The starting design is an antibody Fv modelled against an mRNA interferase toxin of the RelE/StbE family, from a Methanobacterium type II toxin-antitoxin system. Every structure and binding outcome here is a prediction, with no measurement behind it.

Target: MTFFLDVSDEAKHRLRKLKKKDPELTKRILKKFDLIIKNPYHYEVLKGDLHDARKAPVGDKYRIIFDIHEDEKSVIILLFGHRKDIYTKNELFKAFQKSKKRR

Starting design: VH: EVQLVESGGGLVQPGGSLRLSCAASGYFLFFLLVHWVRQAPGKGLEWVGYNNFLNGETNYNEKFKGRFTISSDKSKNTAYLQMNSLRAEDTAVYYCSRFDILDRKYYWGQGTLVTVSS VL: DIQMTQSPSSLSASVGDRVTITCRASQAIFKHLAWYQQKPGKAPKLLIYSASNLNTGVPSRFSGSGSGTDFTLTISSLQPEDFATYYCQEESIDGLTFGQGTKVEIK

Co-folded model of the target and the binder:
Amino acid sequence: MTFFLDVSDEAKHRLRKLKKKDPELTKRILKKFDLIIKNPYHYEVLKGDLHDARKAPVGDKYRIIFDIHEDEKSVIILLFGHRKDIYTKNELFKAFQKSKKRR
Amino acid sequence: EVQLVESGGGLVQPGGSLRLSCAASGYFLFFLLVHWVRQAPGKGLEWVGYNNFLNGETNYNEKFKGRFTISSDKSKNTAYLQMNSLRAEDTAVYYCSRFDILDRKYYWGQGTLVTVSS
Amino acid sequence: DIQMTQSPSSLSASVGDRVTITCRASQAIFKHLAWYQQKPGKAPKLLIYSASNLNTGVPSRFSGSGSGTDFTLTISSLQPEDFATYYCQEESIDGLTFGQGTKVEIK
Repeated sequence: MTFFLDVSDEAKHRLRKLKKKDPELTKRILKKFDLIIKNPYHYEVLKGDLHDARKAPVGDKYRIIFDIHEDEKSVIILLFGHRKDIYTKNELFKAFQKSKKRR
Repeated sequence: EVQLVESGGGLVQPGGSLRLSCAASGYFLFFLLVHWVRQAPGKGLEWVGYNNFLNGETNYNEKFKGRFTISSDKSKNTAYLQMNSLRAEDTAVYYCSRFDILDRKYYWGQGTLVTVSS
Repeated sequence: DIQMTQSPSSLSASVGDRVTITCRASQAIFKHLAWYQQKPGKAPKLLIYSASNLNTGVPSRFSGSGSGTDFTLTISSLQPEDFATYYCQEESIDGLTFGQGTKVEIK
């Protein structure tokens, strides 16, 4: 069951920058998007302020944070970044609030 | 700014083979899939299949399974449609189309004509 | 397999007319539908994506509506350059299905 892929404005901005800086990491992130949309419930659910959002690893160092909109059969990529600092980024919480309002 | 260019069309006899190419120009693009779509003269648009440009996965309209093969070459940013055992009804303009996940739009090439006749 | 059915198959209209074309999916596709315009010898041109979003550079006389299975393309005041064939397309990740097309001809 493949979900439709949507990408937050915040994540789009990061992807455009990353493509110029690190094309190989960009390809790895895009490959993970493909895996996420094929089985989004496979990935760990977050707690706290990000509850119901999920995380997917990209190698050891990076994470993709996403939300699932079952009623639209869509995965919303909220943000990606380094595992040490992504959970404190204002961009992530902004993207998540927009995604929840859309639900 | 993003352009898709199909090539490799032409006249071929029934039973023959032809390989079409779809080259993307511009900077690195956020495409997952490359679709091939055809249009016979005076007819509607017909989906042929796709190749997942990142992982090589393919899917085909059942009508073409076994005769057509879709592939890609990441190093050339190019997708291919290999057509074998061609028939007169395969005469069509063949388009490639790519969905950009950032724009949420399908981009199309200009098409390449394949004519199958004796 | 999803089937897309357009109505009508063709229509004749005059410049200035309001034109409505419908597209019905055989199963729910939510808002994942695109509309294209095609002129002879040209590639399809995207007009509307995600059911109702106007593509950049497309005149505001074009609009799309609907969700689920029933979708509509409207041209509020037909212009000479709008005589073309129009296609709906479901935006499935797993494949593309097109409607059979609607030819809009000058009356």

Numbering runs sequentially along each chain. Binder residues always carry VH or VL, and unprefixed residues belong to the target.

CDR-H1 lies against the target's helices around K19 and L30, while CDR-H2 meets D34 and K38. CDR-H3 reaches L5, D6 and K12. The light chain covers T2, F4 and the turn from D71 to K73.

## Round 1: VL 30

Problem: What does VL F30Y do in CDR-L1?

Solution: Predicted binding stays about level. Tyrosine rests against D71, E72 and K73 just as phenylalanine does, and its hydroxyl adds no hydrogen bond.

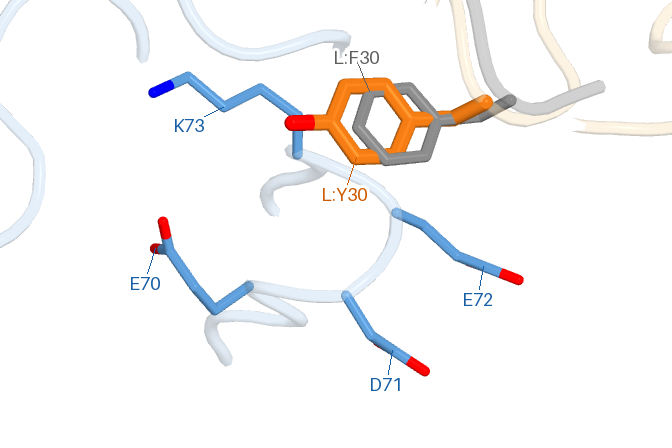
VL F30Y beside E70 to K73, with the old side chain gray, the new one orange and target residues blue. Only one of the repeated predictions is pictured each time, with dashes for its possible hydrogen bonds; the text counts only contacts that most of the models share.

## Round 2: VH 101

Problem: How does VH I101F fare in CDR-H3?

Solution: It is a comparable predicted binder. Isoleucine packs against the hydrophobic L5, L30 and F33, whereas the ring keeps only L5. VH F30 also leaves T26, yet these losses cost little.

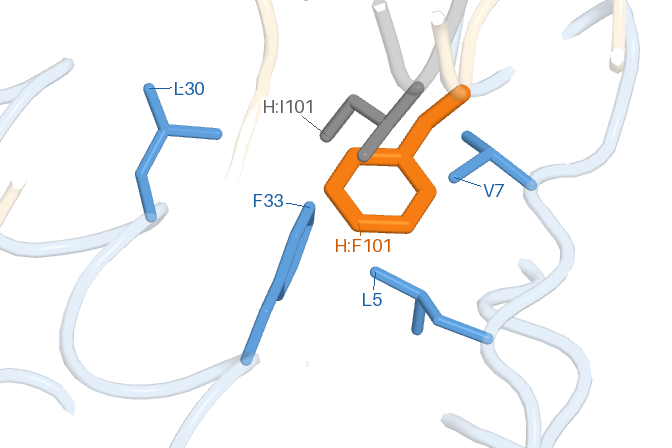
VH I101F with L5, V7, L30 and F33.

## Round 3: VL 91

Problem: What follows from the charge reversal VL E91K?

Solution: The prediction hardly moves. Both side chains merely graze F4, so neither charge has a target partner. VL D94 loses its hydrogen bond to T2 without evident penalty.

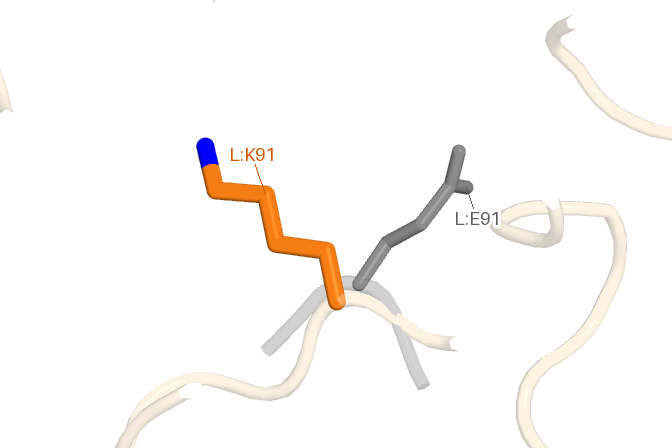
VL E91K, with no target residue near enough to draw.

## Round 4: VH 30

Problem: What about VH F30Y in CDR-H1?

Solution: This is neither a better nor a poorer predicted binder. Phenylalanine lies against L15, K19, T26 and L30, while tyrosine holds no steady contact. The contacts do not explain why that is tolerated.

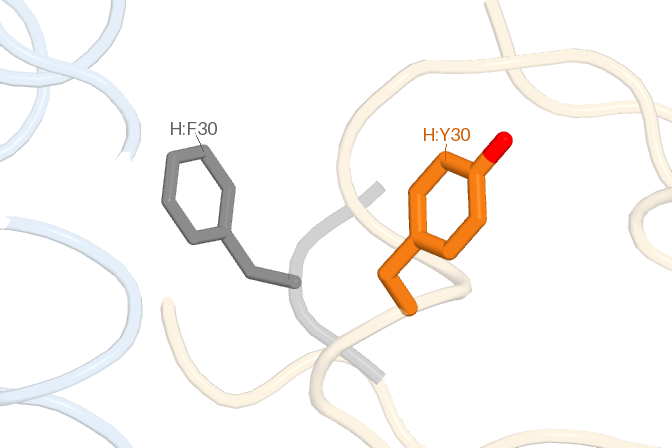
VH F30Y, with the old binder overlaid on the new pose and no target residue near enough to draw.

## Round 5: VH 33

Problem: How does VH L33Y compare?

Solution: It is a better predicted binder and becomes the current lead. Leucine has no stable hold on the target, but tyrosine hydrogen-bonds to D34. Its length and hydroxyl probably let it reach a carboxylate that leucine cannot satisfy. Meanwhile VH N55 gives up its own bond to D34, and VH F30 gains packing against R16.

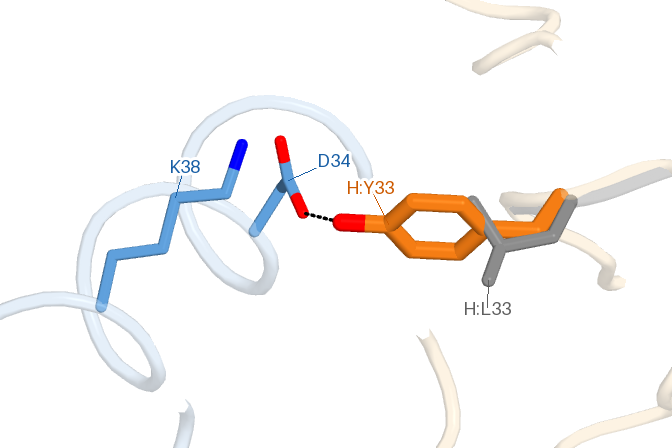
VH L33Y with D34 and K38.

## Round 6: VH 28, VH 57 and VL 91

Problem: What comes of VH F28Q + VH E57H + VL E91L?

Solution: The result is a poorer predicted binder than the current lead. Glutamine drops the packing against K19. Histidine ends an unfavorable approach to D34 but also the salt bridge to K38, and VL 91 still only brushes F4. Either VH substitution could be responsible, but neither is isolated.

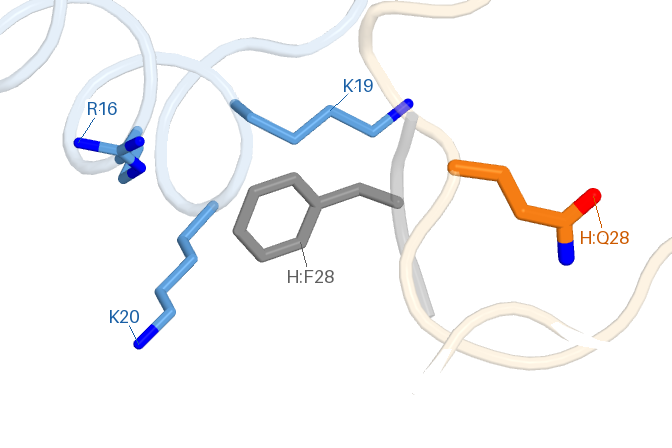
VH F28Q with R16, K19 and K20.

## Round 7: VH 57

Problem: What does VH E57P do in CDR-H2?

Solution: It makes a poorer predicted binder. The K38 salt bridge disappears, and the restored bond from VH N55 to D34 does not compensate. Together with round 6, this suggests that glutamate's attraction to K38 outweighs its repulsion from D34, though proline may also constrain the backbone.

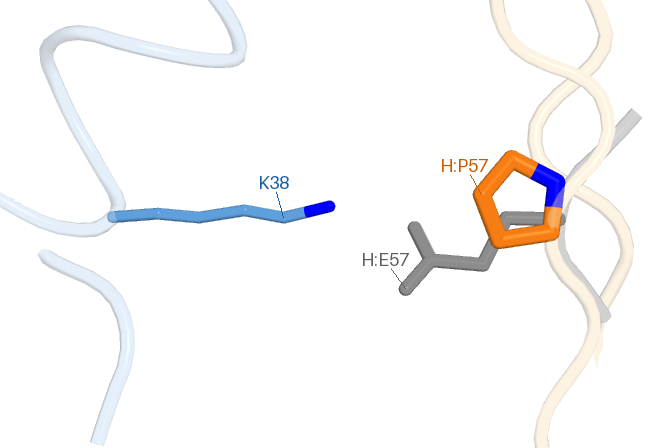
VH E57P with K38.

## Round 8: VL 90

Problem: How does VL E90F fare in CDR-L3?

Solution: Predicted binding is essentially unchanged. Glutamate scarcely meets F4, while phenylalanine packs against both M1 and F4. Extra hydrophobic contact near the target's N-terminus apparently earns little.

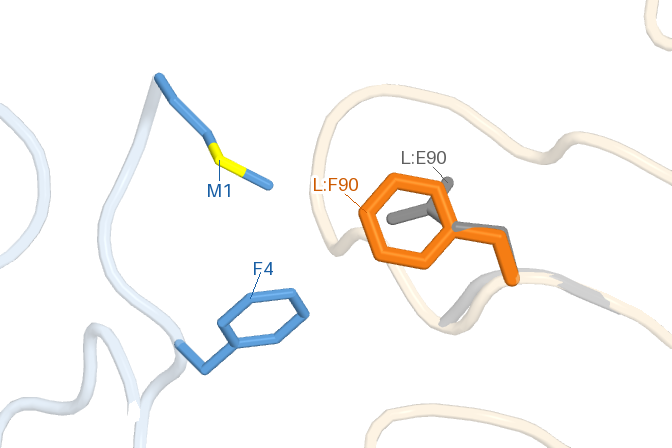
VL E90F with M1 and F4.

## Round 9: VH 29, VL 30 and VL 92

Problem: What happens with VH L29Q + VL F30L + VL S92Q?

Solution: A poorer predicted binder emerges. VH 29 loses a faint touch on K19, and VL L30 keeps the ring's partners, D71 to K73. VL Q92 trades a glancing contact with F4 for a hydrogen bond to the T2 backbone. The contacts reveal no clear culprit.

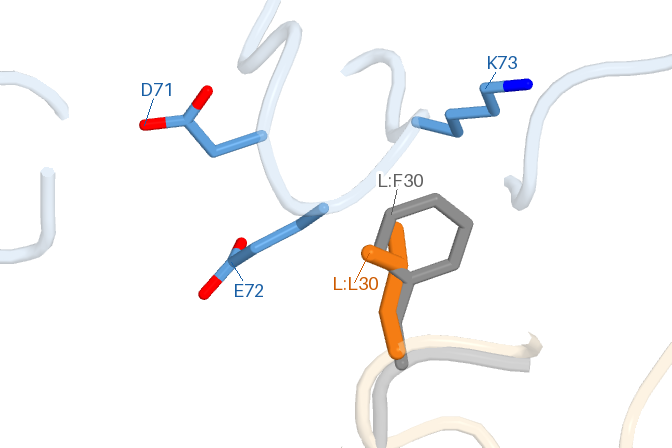
VL F30L with D71, E72 and K73.

## Round 10: VL 94

Problem: What is the effect of VL D94Y?

Solution: It is a poorer predicted binder. Aspartate's hydrogen bond to T2 gives way to packing against T2 and K38 and a bond to D34. VH Y27 gains K19, while VH F30 loses R16. The bulky ring may intrude where VH already engages D34 and K38, but the contacts leave the cause open.

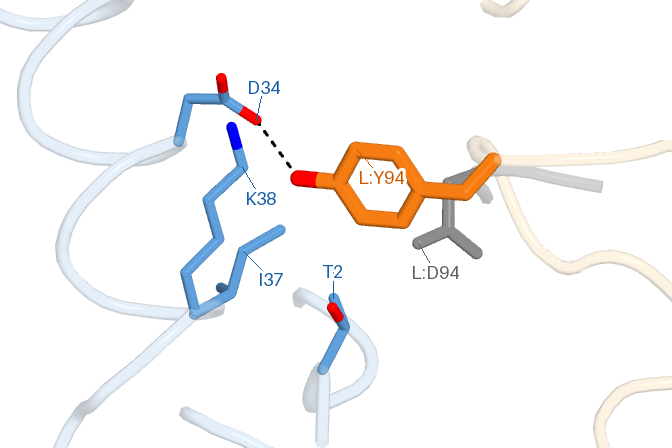
VL D94Y with T2, D34, I37 and K38.

## Round 11: VH 104, VL 92 and VL 94

Problem: How does VH R104Y + VL S92Y + VL D94Y compare?

Solution: The trio gives a poorer predicted binder. VH 104 loses its salt bridge to D6. VL Y92 packs against F4, VL Y94 lies on T2 and I37 without the T2 hydrogen bond, and VH L29 picks up T26. Since VL D94Y is unfavorable alone, the lost bridge need not be the cause.

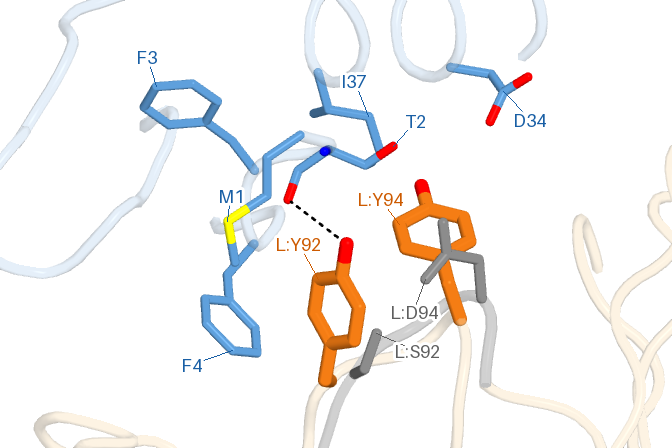
VL D94Y and VL S92Y with M1 to F4, D34 and I37.

## Round 12: VL 30

Problem: What does VL F30L do by itself?

Solution: It yields a poorer predicted binder. Leucine still touches D71, E72 and K73, and VH N55 regains its bond to D34. Because tyrosine is tolerated here, a broad, flat ring probably suits this turn better than a branched chain. This substitution may also account for round 9.

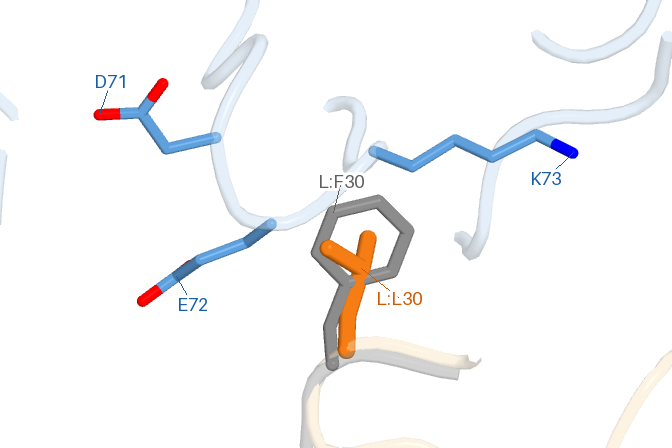
VL F30L with D71, E72 and K73.

## Round 13: VH 104, VL 93 and VL 94

Problem: What comes of VH R104G + VL I93L + VL D94S?

Solution: It is about as good a predicted binder as the current lead. The pose shifts, with the D6 salt bridge gone, VL 93 moving from I37 to L5, and VL S94 touching T2 without a hydrogen bond.

VH L102 loses its backbone bond to K12, VH F30 leaves R16 and VL F30 leaves D71. New packing may offset this, as VH L102 meets L15, and VL I2 and VL I29 meet F4.

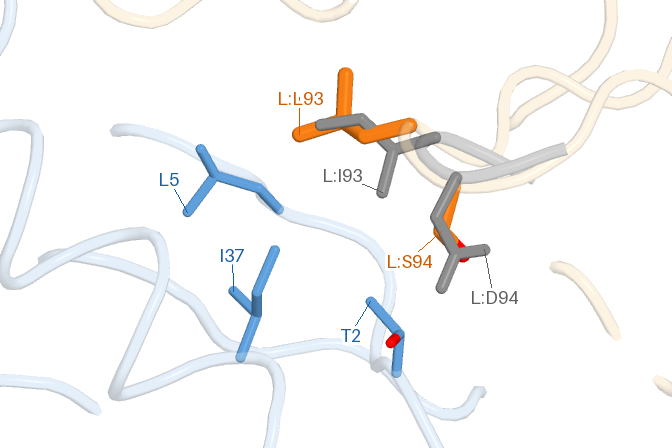
VL I93L and VL D94S with T2, L5 and I37.

## Round 14: VH 28, 54 and 104

Problem: How does VH F28Y + VH L54I + VH R104N fare?

Solution: This combination is a poorer predicted binder. Tyrosine preserves the K19 packing, but isoleucine keeps only K31 and lets go of L30. Asparagine cannot form the D6 salt bridge, and VH F30 loses R16. The blame cannot be divided, particularly as round 13 tolerates losing that bridge.

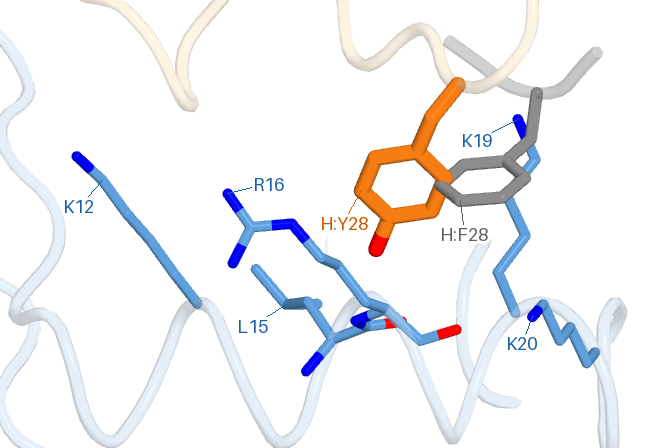
VH F28Y with K12, L15, R16, K19 and K20.

## Round 15: VH 28, 32 and 99

Problem: What happens with VH F28L + VH L32P + VH F99Y?

Solution: A better predicted binder results, and it takes over as the current lead. VH Y99 packs against F4 and hydrogen-bonds to the L5 backbone, where phenylalanine had no steady contact. VH 28 swaps packing on K19 for a backbone hydrogen bond to it, and proline gives up light touches on L5, L30 and D34.

CDR-H1 redistributes its contacts. VH F30 leaves L15, R16 and K19, while VH Y27 bonds to K19 through the backbone, VH L29 meets L15 and VH F31 meets L5. Both the new hydroxyl and the reseated loop could help, but no substitution is tested alone.

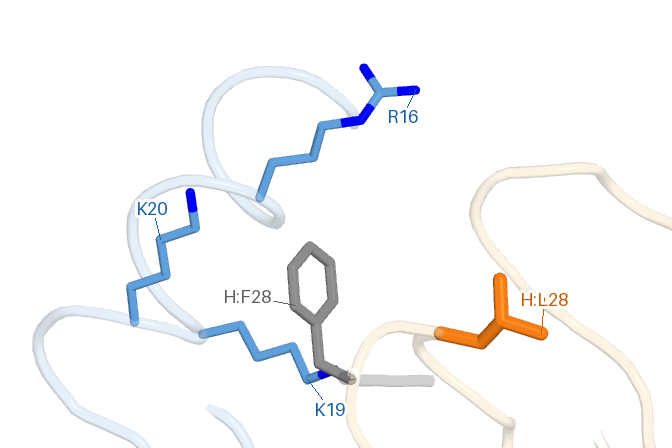
VH F28L with R16, K19 and K20.

## Round 16: VL 93

Problem: What does VL I93L do alone?

Solution: Predicted binding holds steady. Isoleucine packs against T2 in the current lead, whereas leucine only skims F3, L5 and I37. VH F31 also loses F33. Either branched side chain seems acceptable here.

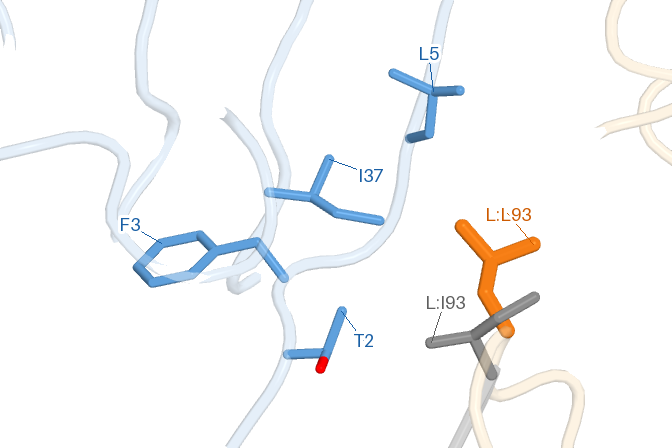
VL I93L with T2, F3, L5 and I37.

## Round 17: VH 31

Problem: What is the effect of VH F31H?

Solution: It is a far poorer predicted binder. Phenylalanine nestles among L5, F33, D34 and I37, and histidine keeps none of them. VH Y27 and VH L28 also lose their backbone bonds to K19, and VH Y33 its packing against D34. The smaller, polar ring probably cannot anchor the loop in this largely hydrophobic patch.

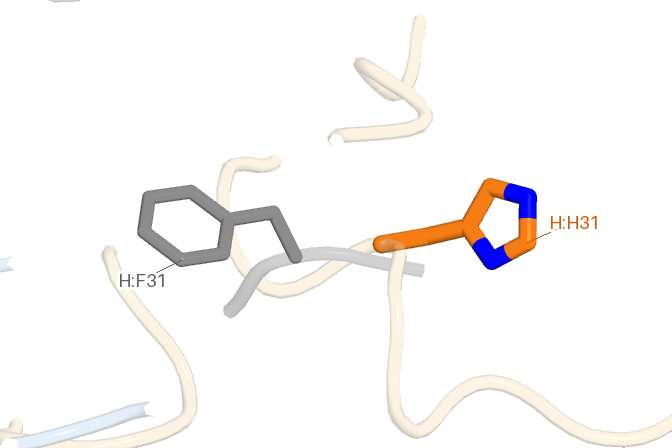
VH F31H, with the old binder overlaid on the new pose and no target residue near enough to draw.

## What the target wants

The best design is the round 15 lead, carrying VH F28L + VH L32P + VH L33Y + VH F99Y. It is a far better predicted binder than the start, with a confidently modelled interface.

Final design: VH: EVQLVESGGGLVQPGGSLRLSCAASGYLLFFPYVHWVRQAPGKGLEWVGYNNFLNGETNYNEKFKGRFTISSDKSKNTAYLQMNSLRAEDTAVYYCSRYDILDRKYYWGQGTLVTVSS VL: DIQMTQSPSSLSASVGDRVTITCRASQAIFKHLAWYQQKPGKAPKLLIYSASNLNTGVPSRFSGSGSGTDFTLTISSLQPEDFATYYCQEESIDGLTFGQGTKVEIK

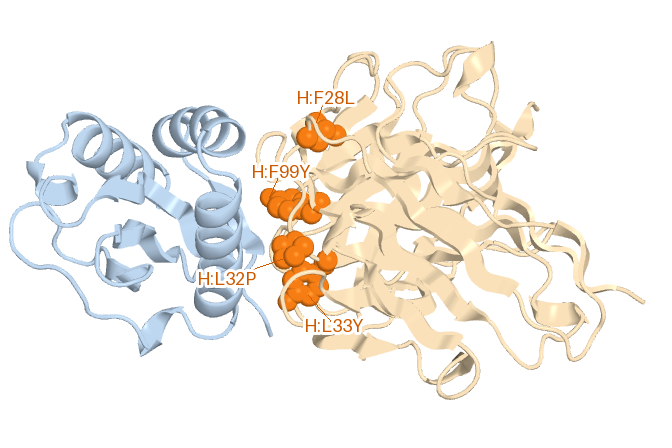
The final complex, with the target pale blue, the binder pale orange and substituted side chains as orange spheres.

The predictions favor a hydrophobic ring at VH 31, against L5, F33 and I37. Beside it, they favor tyrosine at VH 33, hydrogen-bonding to D34 and K38, and glutamate at VH 57 to pair with K38. On the turn from D71 to K73, VL 30 does best as an aromatic residue.

VH L28, VH P32 and VH Y99 are supported as a set, with the CDR-H1 backbone holding K19 and the tyrosine reaching F4 and L5. VH R104 forms salt bridges to D6 and D9 in the final model, although a shifted pose manages without it.

The predictions argue against histidine at VH 31, proline at VH 57, leucine at VL 30 and tyrosine at VL 94. Simply adding aromatic bulk to CDR-L3 brings new contacts but no predicted gain.